# Editing a nanobody against a Bacillota M15B peptidase domain

The target is a peptidase M15B domain-containing protein from Bacillota, possibly a single domain of it: MTKIIVDNVYENTLETYYRSEDDTMPYVYGNTMRVKEFRGSSRSSVLWTTNAAMEAWNATRRTYGSPIPFRYAFKRIWEGGHGRQSQHYAGVSFDVGQSLSQSQRNRIWNVANDLGVWSYVEPQYMTPTWDGVSLKKYSST

The starting nanobody, numbered sequentially along the chain: DVQLVESGGGLVQPGGSLRLSCAASESKALKGTIAWYRQGPGEQRELVAVIEILDYTEYADSVKGRFTISRDNAKNMVYLLMSNLRPEDTAVYYCNRGDREPWGQGTQVTVSS

Predicted complex (target, then binder):
């Protein structure tokens, strides 16, 4: 069993789940994000996410309509690269799509950006040769 | 603590309809994903329907085409409209934000001739 902690941003509580690597992640409905897929290349014994991020993911994945390879998620106390005392919110960052073509990553980007469910989507124009898509969902929004 | 309260159950004949309601003590509680579960006598609790952000929905195969989950943000309510009810739909129905404690008291649906 893998321990999964979900920060419930609406109730401001931490939820604990124990699931096998072949089970679906919490808050994932109608798609095939298994625990092992969310883990990606992570070696952590504890996986962390937020319900807001999983909901944003569900919307993105459903609209995109095809599997999106997941590399890993970052949990941070403070987002945006600032120190612990920053005004930035805690949240998660998903790094996805590395094994896909650039055209597929561009479409993922467009879907994620157009849905308006993410706090930050790494700007497409910043590099013409991205190897992935970074999606961030802050806990306090 | 945020509380979810189920209502709208009752006794109904096969083929009948009921609308269940899920109310929250705080408006934020119904912003995200809300799901309906049911537990029949001697059975495990099972997922019935889910409504996600942007009002995407999913249903258990056993209820597809008969049940409709919806959200009314103005009233802070989530509903489960059950149509063409069958005896096997007899259960206590619960709404929840996830598959986690605490569960409400639920609302009993009994489909019997």
């Amino acid at each position: 069993m893998t321990k999964i902690i979900v920060d419930n941003v609406y109730e401001n509580t931490l939820e604990t789940y124990y699931r096998s690597e072949d089970d679906t992640m919490p808050y994932v409905y109608g798609n095939t994000m298994r625990v092992k897929e969310f883990r990606g290349s992570s070696r952590s014994s504890v996986l962390w996410t937020t319900n807001a991020a999983m909901e944003a993911w569900n919307a993105t994945r459903r609209t995109y309509g095809s599997p999106i390879p997941f590399r890993y998620a970052f949990k941070r106390i403070w987002e945006g690269g600032h120190g612990r005392q920053s005004q930035h919110y805690a949240g998660v960052s998903f790094d996805v799509g590395q094994s896909l073509s650039q055209s597929q990553r561009n479409r993922i980007w467009n879907v994620a950006n157009d849905l308006g469910v993410w706090s930050y989507v790494e700007p497409q124009y910043m590099t013409p040769t991205w190897d992935g898509v970074s999606l961030k969902k802050y806990s306090s929004t | 603590d945020v509380q979810l309260v189920e209502s709208g159950g009752g006794l109904v004949q096969p083929g009948g309809s009921l609308r269940l309601s899920c109310a929250a003590s705080e408006s934020k509680a119904l912003k995200g994903t809300i799901a309906w579960y049911r537990q029949g006598p001697g059975e495990q609790r099972e997922l019935v329907a889910v409504i996600e952000i942007l009002d995407y929905t999913e249903y258990a195969d056993s209820v597809k085409g008969r049940f409709t989950i919806s959200r009314d943000n103005a009233k802070n309510m989530v509903y489960l409209l059950m149509s063409n009810l069958r005896p096997e739909d007899t259960a206590v129905y619960y709404c929840n934000r996830g598959d986690r404690e605490p569960w409400g008291q639920g609302t009993q649906v009994t489909v019997s001739s």

All structures and binding outcomes here are computed predictions, not measurements.

Trial 1. V50L enlarges a CDR2 valine that rests against the target's Tyr29. The modelled interface deteriorates, and the variant has no reliable docked position. Leucine is just as hydrophobic but reaches farther, so the space beside the ring may suit only the shorter side chain.

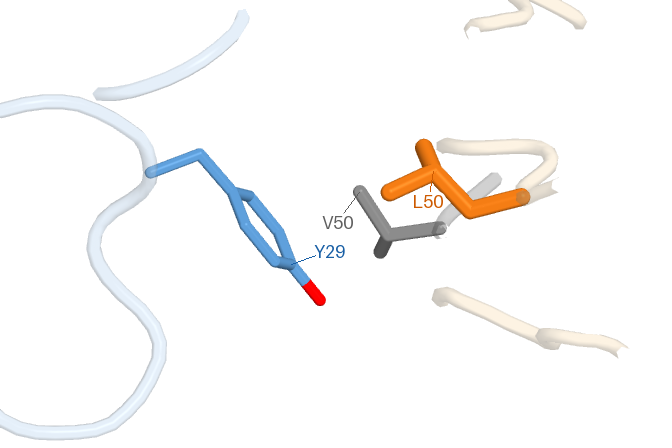
V50L beside target Tyr29, with the old side chain in gray, the new one in orange and the target in blue. In every panel, a dashed line is a polar contact in that particular model; the text counts only contacts that most of the models share.

Trial 2. G32K puts a lysine in CDR1, where glycine only grazes the target's Tyr10 and Glu55. It scores below the parent and cannot be placed with confidence. A positive charge might seem to suit Glu55, but the loop may need glycine's small size or backbone freedom.

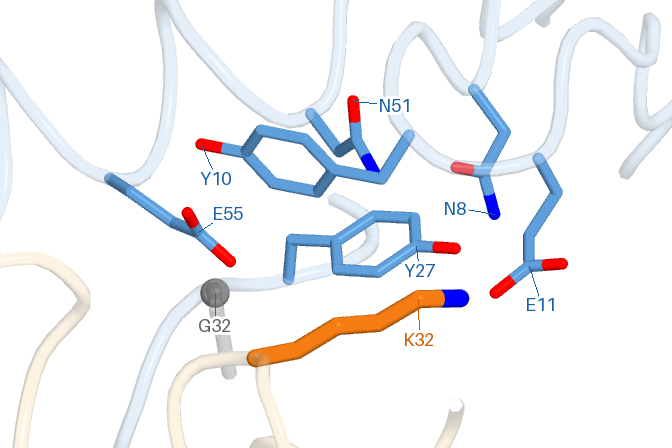
G32K with target Tyr10, Glu11, Tyr27 and Glu55.

Trial 3. T57D replaces a CDR2 threonine that brushes the target's Arg62. The edit is predicted to impair binding, and the pose becomes uncertain. The contacts offer no explanation, though aspartate might crowd more negative charge around the binder's Glu52 and Glu58.

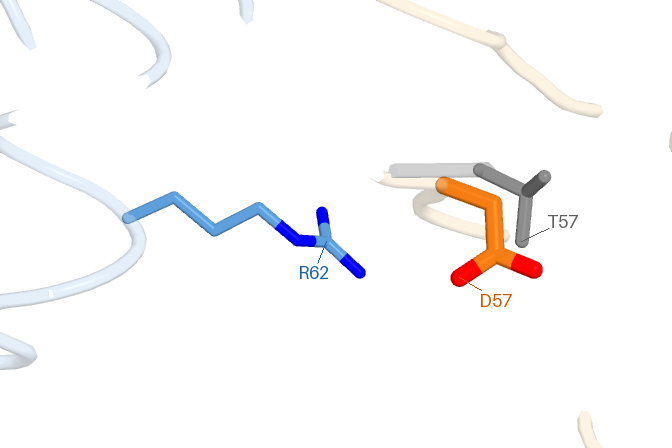
T57D near target Arg62.

Trial 4. E52M changes a CDR2 glutamate that lies against Asn58 and forms a salt bridge with Arg62, both on a target helix. The variant scores below the parent, with no dependable pose. Methionine cannot form that bridge, which is the likely cost.

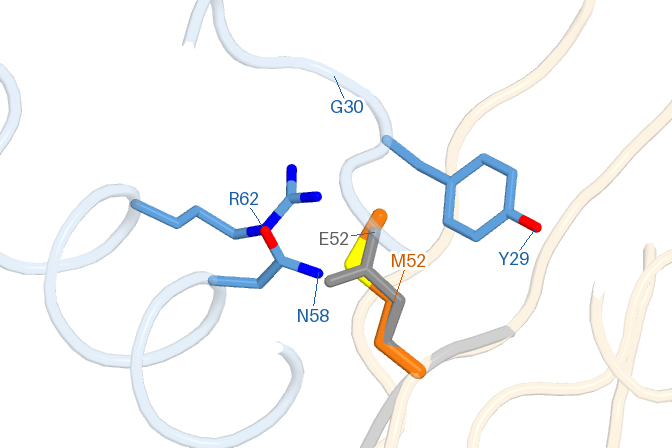
E52M laid onto the parent's pose, with target Tyr29, Asn58 and Arg62.

Trial 5. Y56E swaps out a CDR2 tyrosine that covers Ala59 and Arg62 on the same helix and hydrogen-bonds to the target's Thr63. The modelled interface deteriorates, leaving the placement in doubt. Glutamate could in principle pair with Arg62, but it probably cannot replace the ring's broad surface.

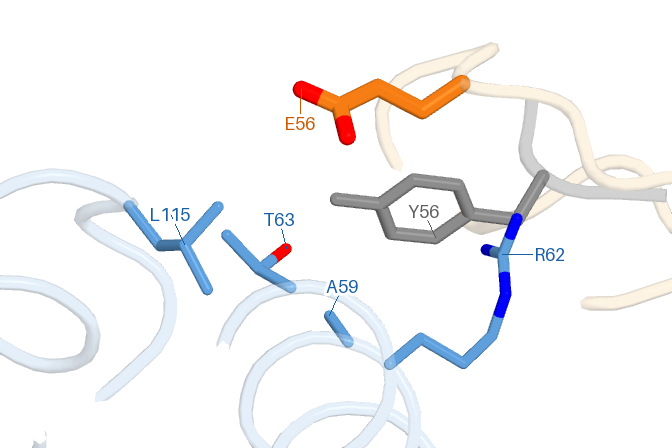
Y56E with target Ala59, Arg62 and Thr63.

Trial 6. R100A trims a CDR3 arginine that touches the target's Glu15 and forms a salt bridge with it. This is predicted to improve binding greatly, and the variant becomes the parent. Ala100 sits against the target's Tyr17, while the binder's Asp99 gains a salt bridge to Arg19. Removing the long side chain seems to let CDR3 settle against this strand, outweighing the lost charge pair.

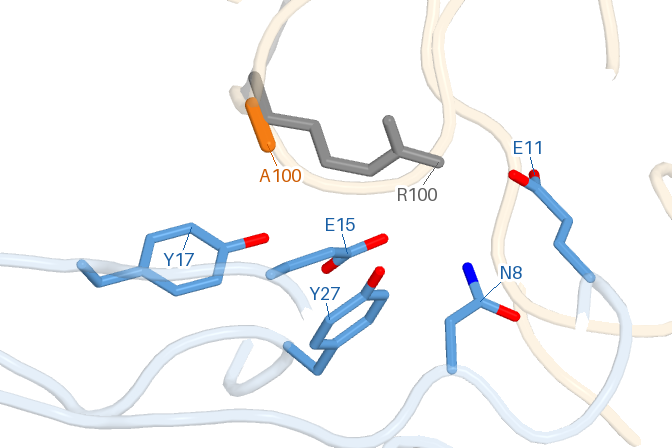
R100A with target Glu15, Tyr17 and Tyr27.

Trial 7. K28R alters a CDR1 lysine that only just reaches the target's Tyr10. The modelled interface improves, so the edit joins R100A in the parent. Arg28 hydrogen-bonds to the target backbone at Tyr10 and Glu11 and leans on Glu11, which the binder's Val2 no longer touches. Arginine's wider array of hydrogen-bond donors probably grips this loop better.

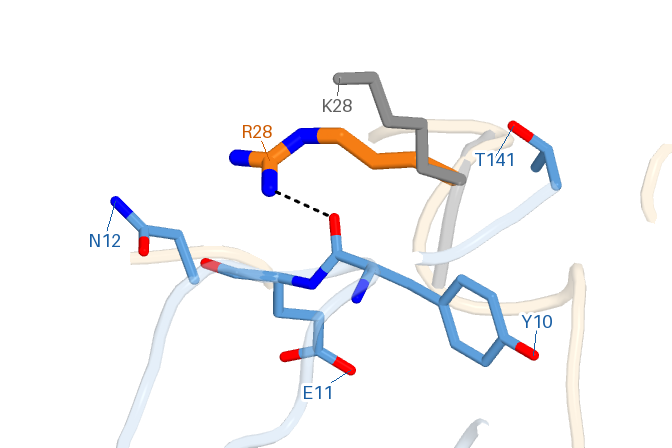
K28R with target Tyr10, Glu11 and Asn12.

Trial 8. Y56F removes the hydroxyl from the CDR2 tyrosine that lies over the target's Ala59 and Arg62 and bonds to Thr63. It scores above the parent and is carried forward. Phe56 loses the hydrogen bond but keeps the packing. Taken with Y56E, this suggests that the ring is what counts, and that the hydroxyl may not repay the cost of shedding its water.

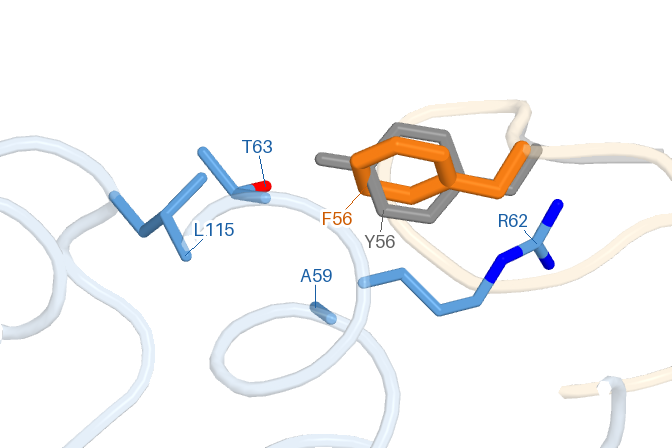
Y56F with target Ala59, Arg62, Thr63 and Leu115.

Trial 9. R97I replaces a CDR3 arginine that forms a salt bridge with the target's Glu11 and lies against Tyr27. The modelled interface deteriorates sharply. Ile97 touches Tyr10, Glu11 and Tyr27, but the bridge is gone, and the binder's Arg28 and Lys31 both let go of Tyr10. Despite some new contacts elsewhere, hydrophobic packing appears a poor substitute for the charge pair.

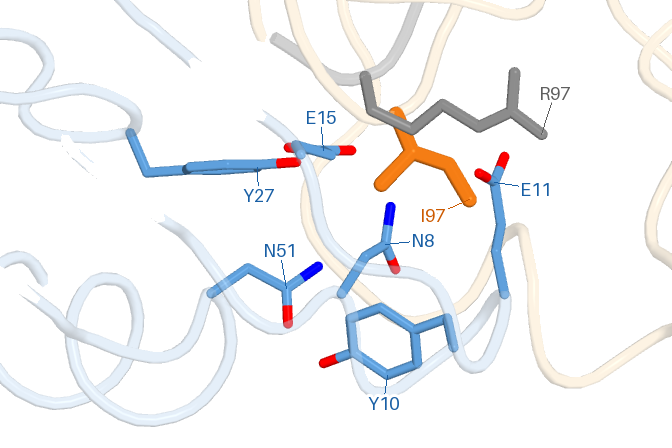
R97I with target Tyr10, Glu11, Glu15 and Tyr27.

Trial 10. G98D adds a side chain to a CDR3 glycine whose backbone hydrogen-bonds to the target's Tyr27. The variant scores below the parent. Asp98 looks well connected, with a salt bridge to Arg19 and hydrogen bonds to Tyr29 and the Tyr27 backbone. However, the binder's Asp99 loses Arg19 and Ala100 leaves Tyr17, so the side chain seems to undo the arrangement that came with R100A.

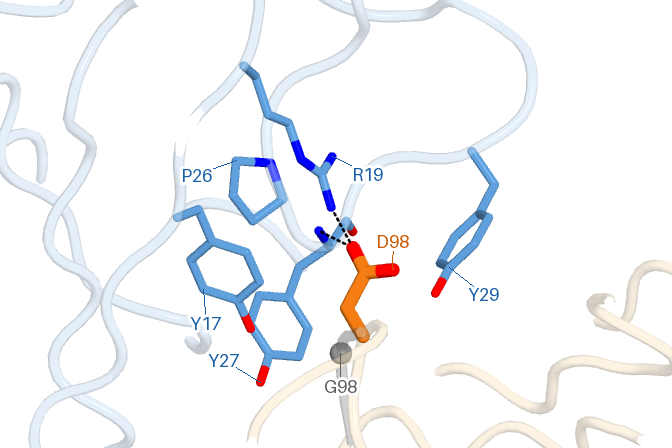
G98D with target Tyr17, Arg19, Tyr27 and Tyr29.

Trial 11. R97E reverses the charge of the CDR3 arginine that pairs with the target's Glu11 and contacts Tyr27. It is predicted to impair binding. Glu97 hydrogen-bonds to the target's Asn8 but sits close to the like charges of Glu11 and Glu15. The binder's Arg28 picks up a salt bridge to Glu11, which may be why the loss is smaller than with isoleucine.

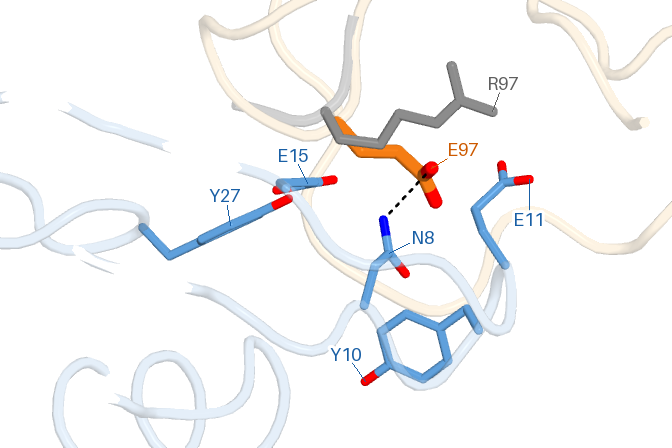
R97E with target Asn8, Glu11, Glu15 and Tyr27.

Trial 12. G98L puts leucine in place of the CDR3 glycine that bonds through its backbone to the target's Tyr27. This variant scores far below the parent and finds no convincing pose. As with aspartate, a side chain probably disturbs the loop's close approach, and leucine has no polar group to compensate.

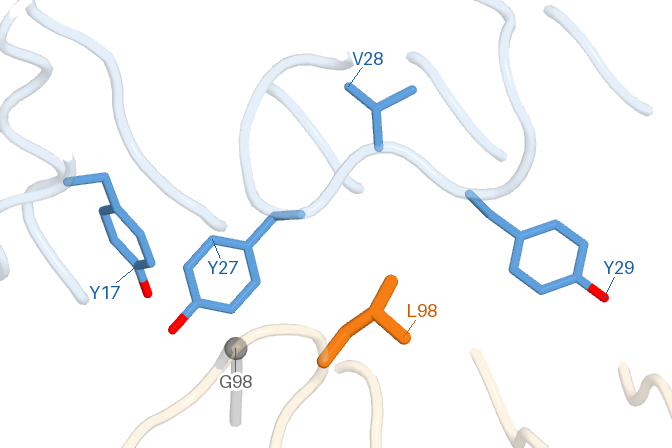
G98L with target Tyr17, Tyr27 and Tyr29.

Trial 13. F56D exchanges the CDR2 ring lying on the target's Ala59 and Arg62 for a short acid. Predicted binding is severely impaired, and the docking is unreliable. Both acids tried here fare badly, suggesting that this patch of helix needs nonpolar cover despite its arginine.

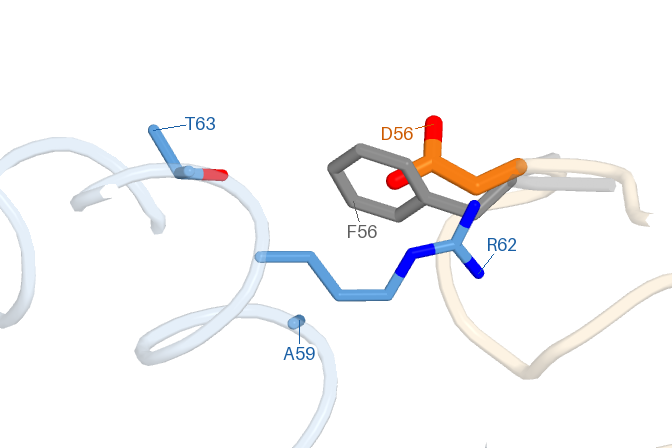
F56D laid onto the parent's pose, with target Ala59, Arg62 and Thr63.

Trial 14. K31V shortens a CDR1 lysine that rests on the target's Tyr10. The modelled interface is essentially unchanged, and the parent stays. Val31 still meets Tyr10, although the binder's Thr57 loses a backbone hydrogen bond to Arg62. Position 31 appears to contribute through its carbon atoms, with little need for the charge.

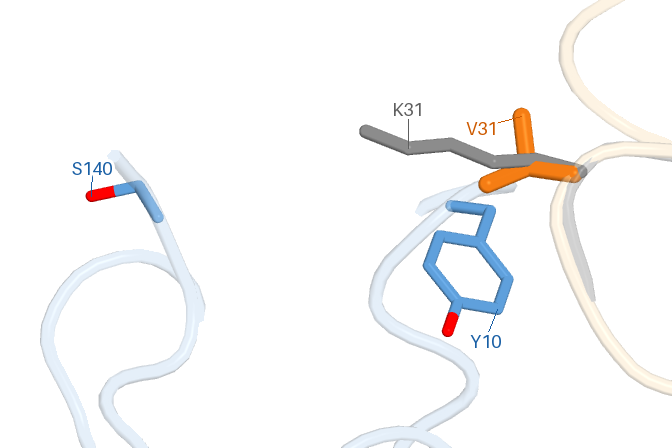
K31V with target Tyr10 and Ser140.

Trial 15. I53L moves the branch point of a CDR2 isoleucine nestled against the target's Glu55, Ala59 and Val117. The result scores far below the parent. Leu53 keeps Glu55 and Val117 but loses Ala59, and the backbone hydrogen bonds from binder Thr57 to Arg62 and binder Gly98 to Tyr27 disappear. The site seems to select for shape, with a small misfit shifting even CDR3.

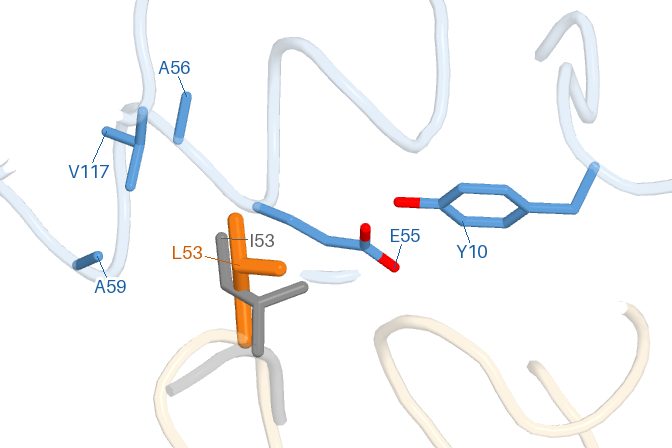
I53L with target Glu55, Ala56, Ala59 and Val117.

Trial 16. L54P introduces proline where a CDR2 leucine contacts the target's Val117. The modelled interface deteriorates badly, and no trustworthy pose emerges. Proline shortens the hydrophobic reach and constrains the backbone, and either effect could be responsible.

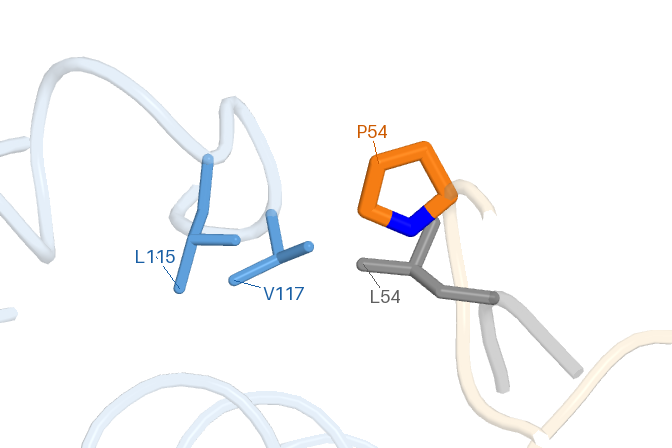
L54P with target Leu115 and Val117.

The best design combines R100A, K28R and Y56F. It scores far above the starting nanobody, and its interface is predicted with confidence.

Its sequence: DVQLVESGGGLVQPGGSLRLSCAASESRALKGTIAWYRQGPGEQRELVAVIEILDFTEYADSVKGRFTISRDNAKNMVYLLMSNLRPEDTAVYYCNRGDAEPWGQGTQVTVSS

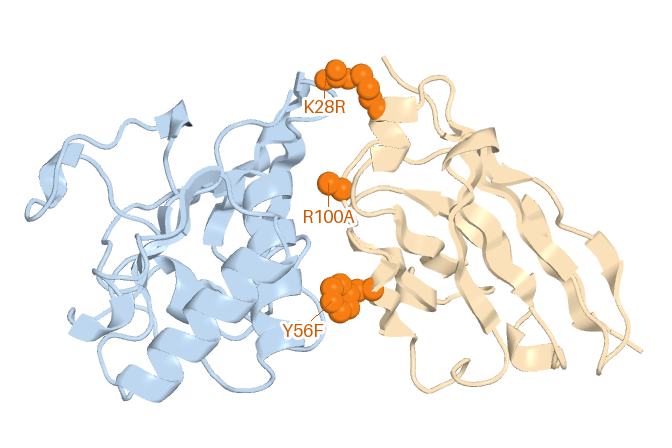
The final complex, with the target in pale blue, the binder in pale orange and the side chains that differ from the start as orange spheres.

Along the target's helix from Glu55 to Thr63, and at nearby Val117, the predictions favor a closely fitted, largely hydrophobic CDR2. That means isoleucine at binder position 53, leucine at 54 and an aromatic ring at 56, preferably phenylalanine. The binder's Glu52 and Glu58 supply the charge partners for Arg62, while its Val50 suits the space beside Tyr29. Binder Thr33 hydrogen-bonds to Glu55, though neither it nor Glu58 is tested by an edit.

At the target's Tyr10 and Glu11 loop, the predictions favor arginine at binder positions 28 and 97, for backbone hydrogen bonding and a salt bridge respectively. Position 31 accepts lysine or valine. Toward the target's Tyr27, Tyr17 and Arg19, they favor a compact CDR3, with Gly98 and Ala100 flanking the Asp99 that pairs with Arg19.

The changes to avoid, by these predictions, are side chains at binder glycines 32 and 98, acids at 56 or 57, loss of the native charge at 52 or 97, leucine at 50 or 53, and proline at 54. A nearby opposite charge is not reason enough for an edit, because the modelled fit of the whole loop can matter more than a salt bridge.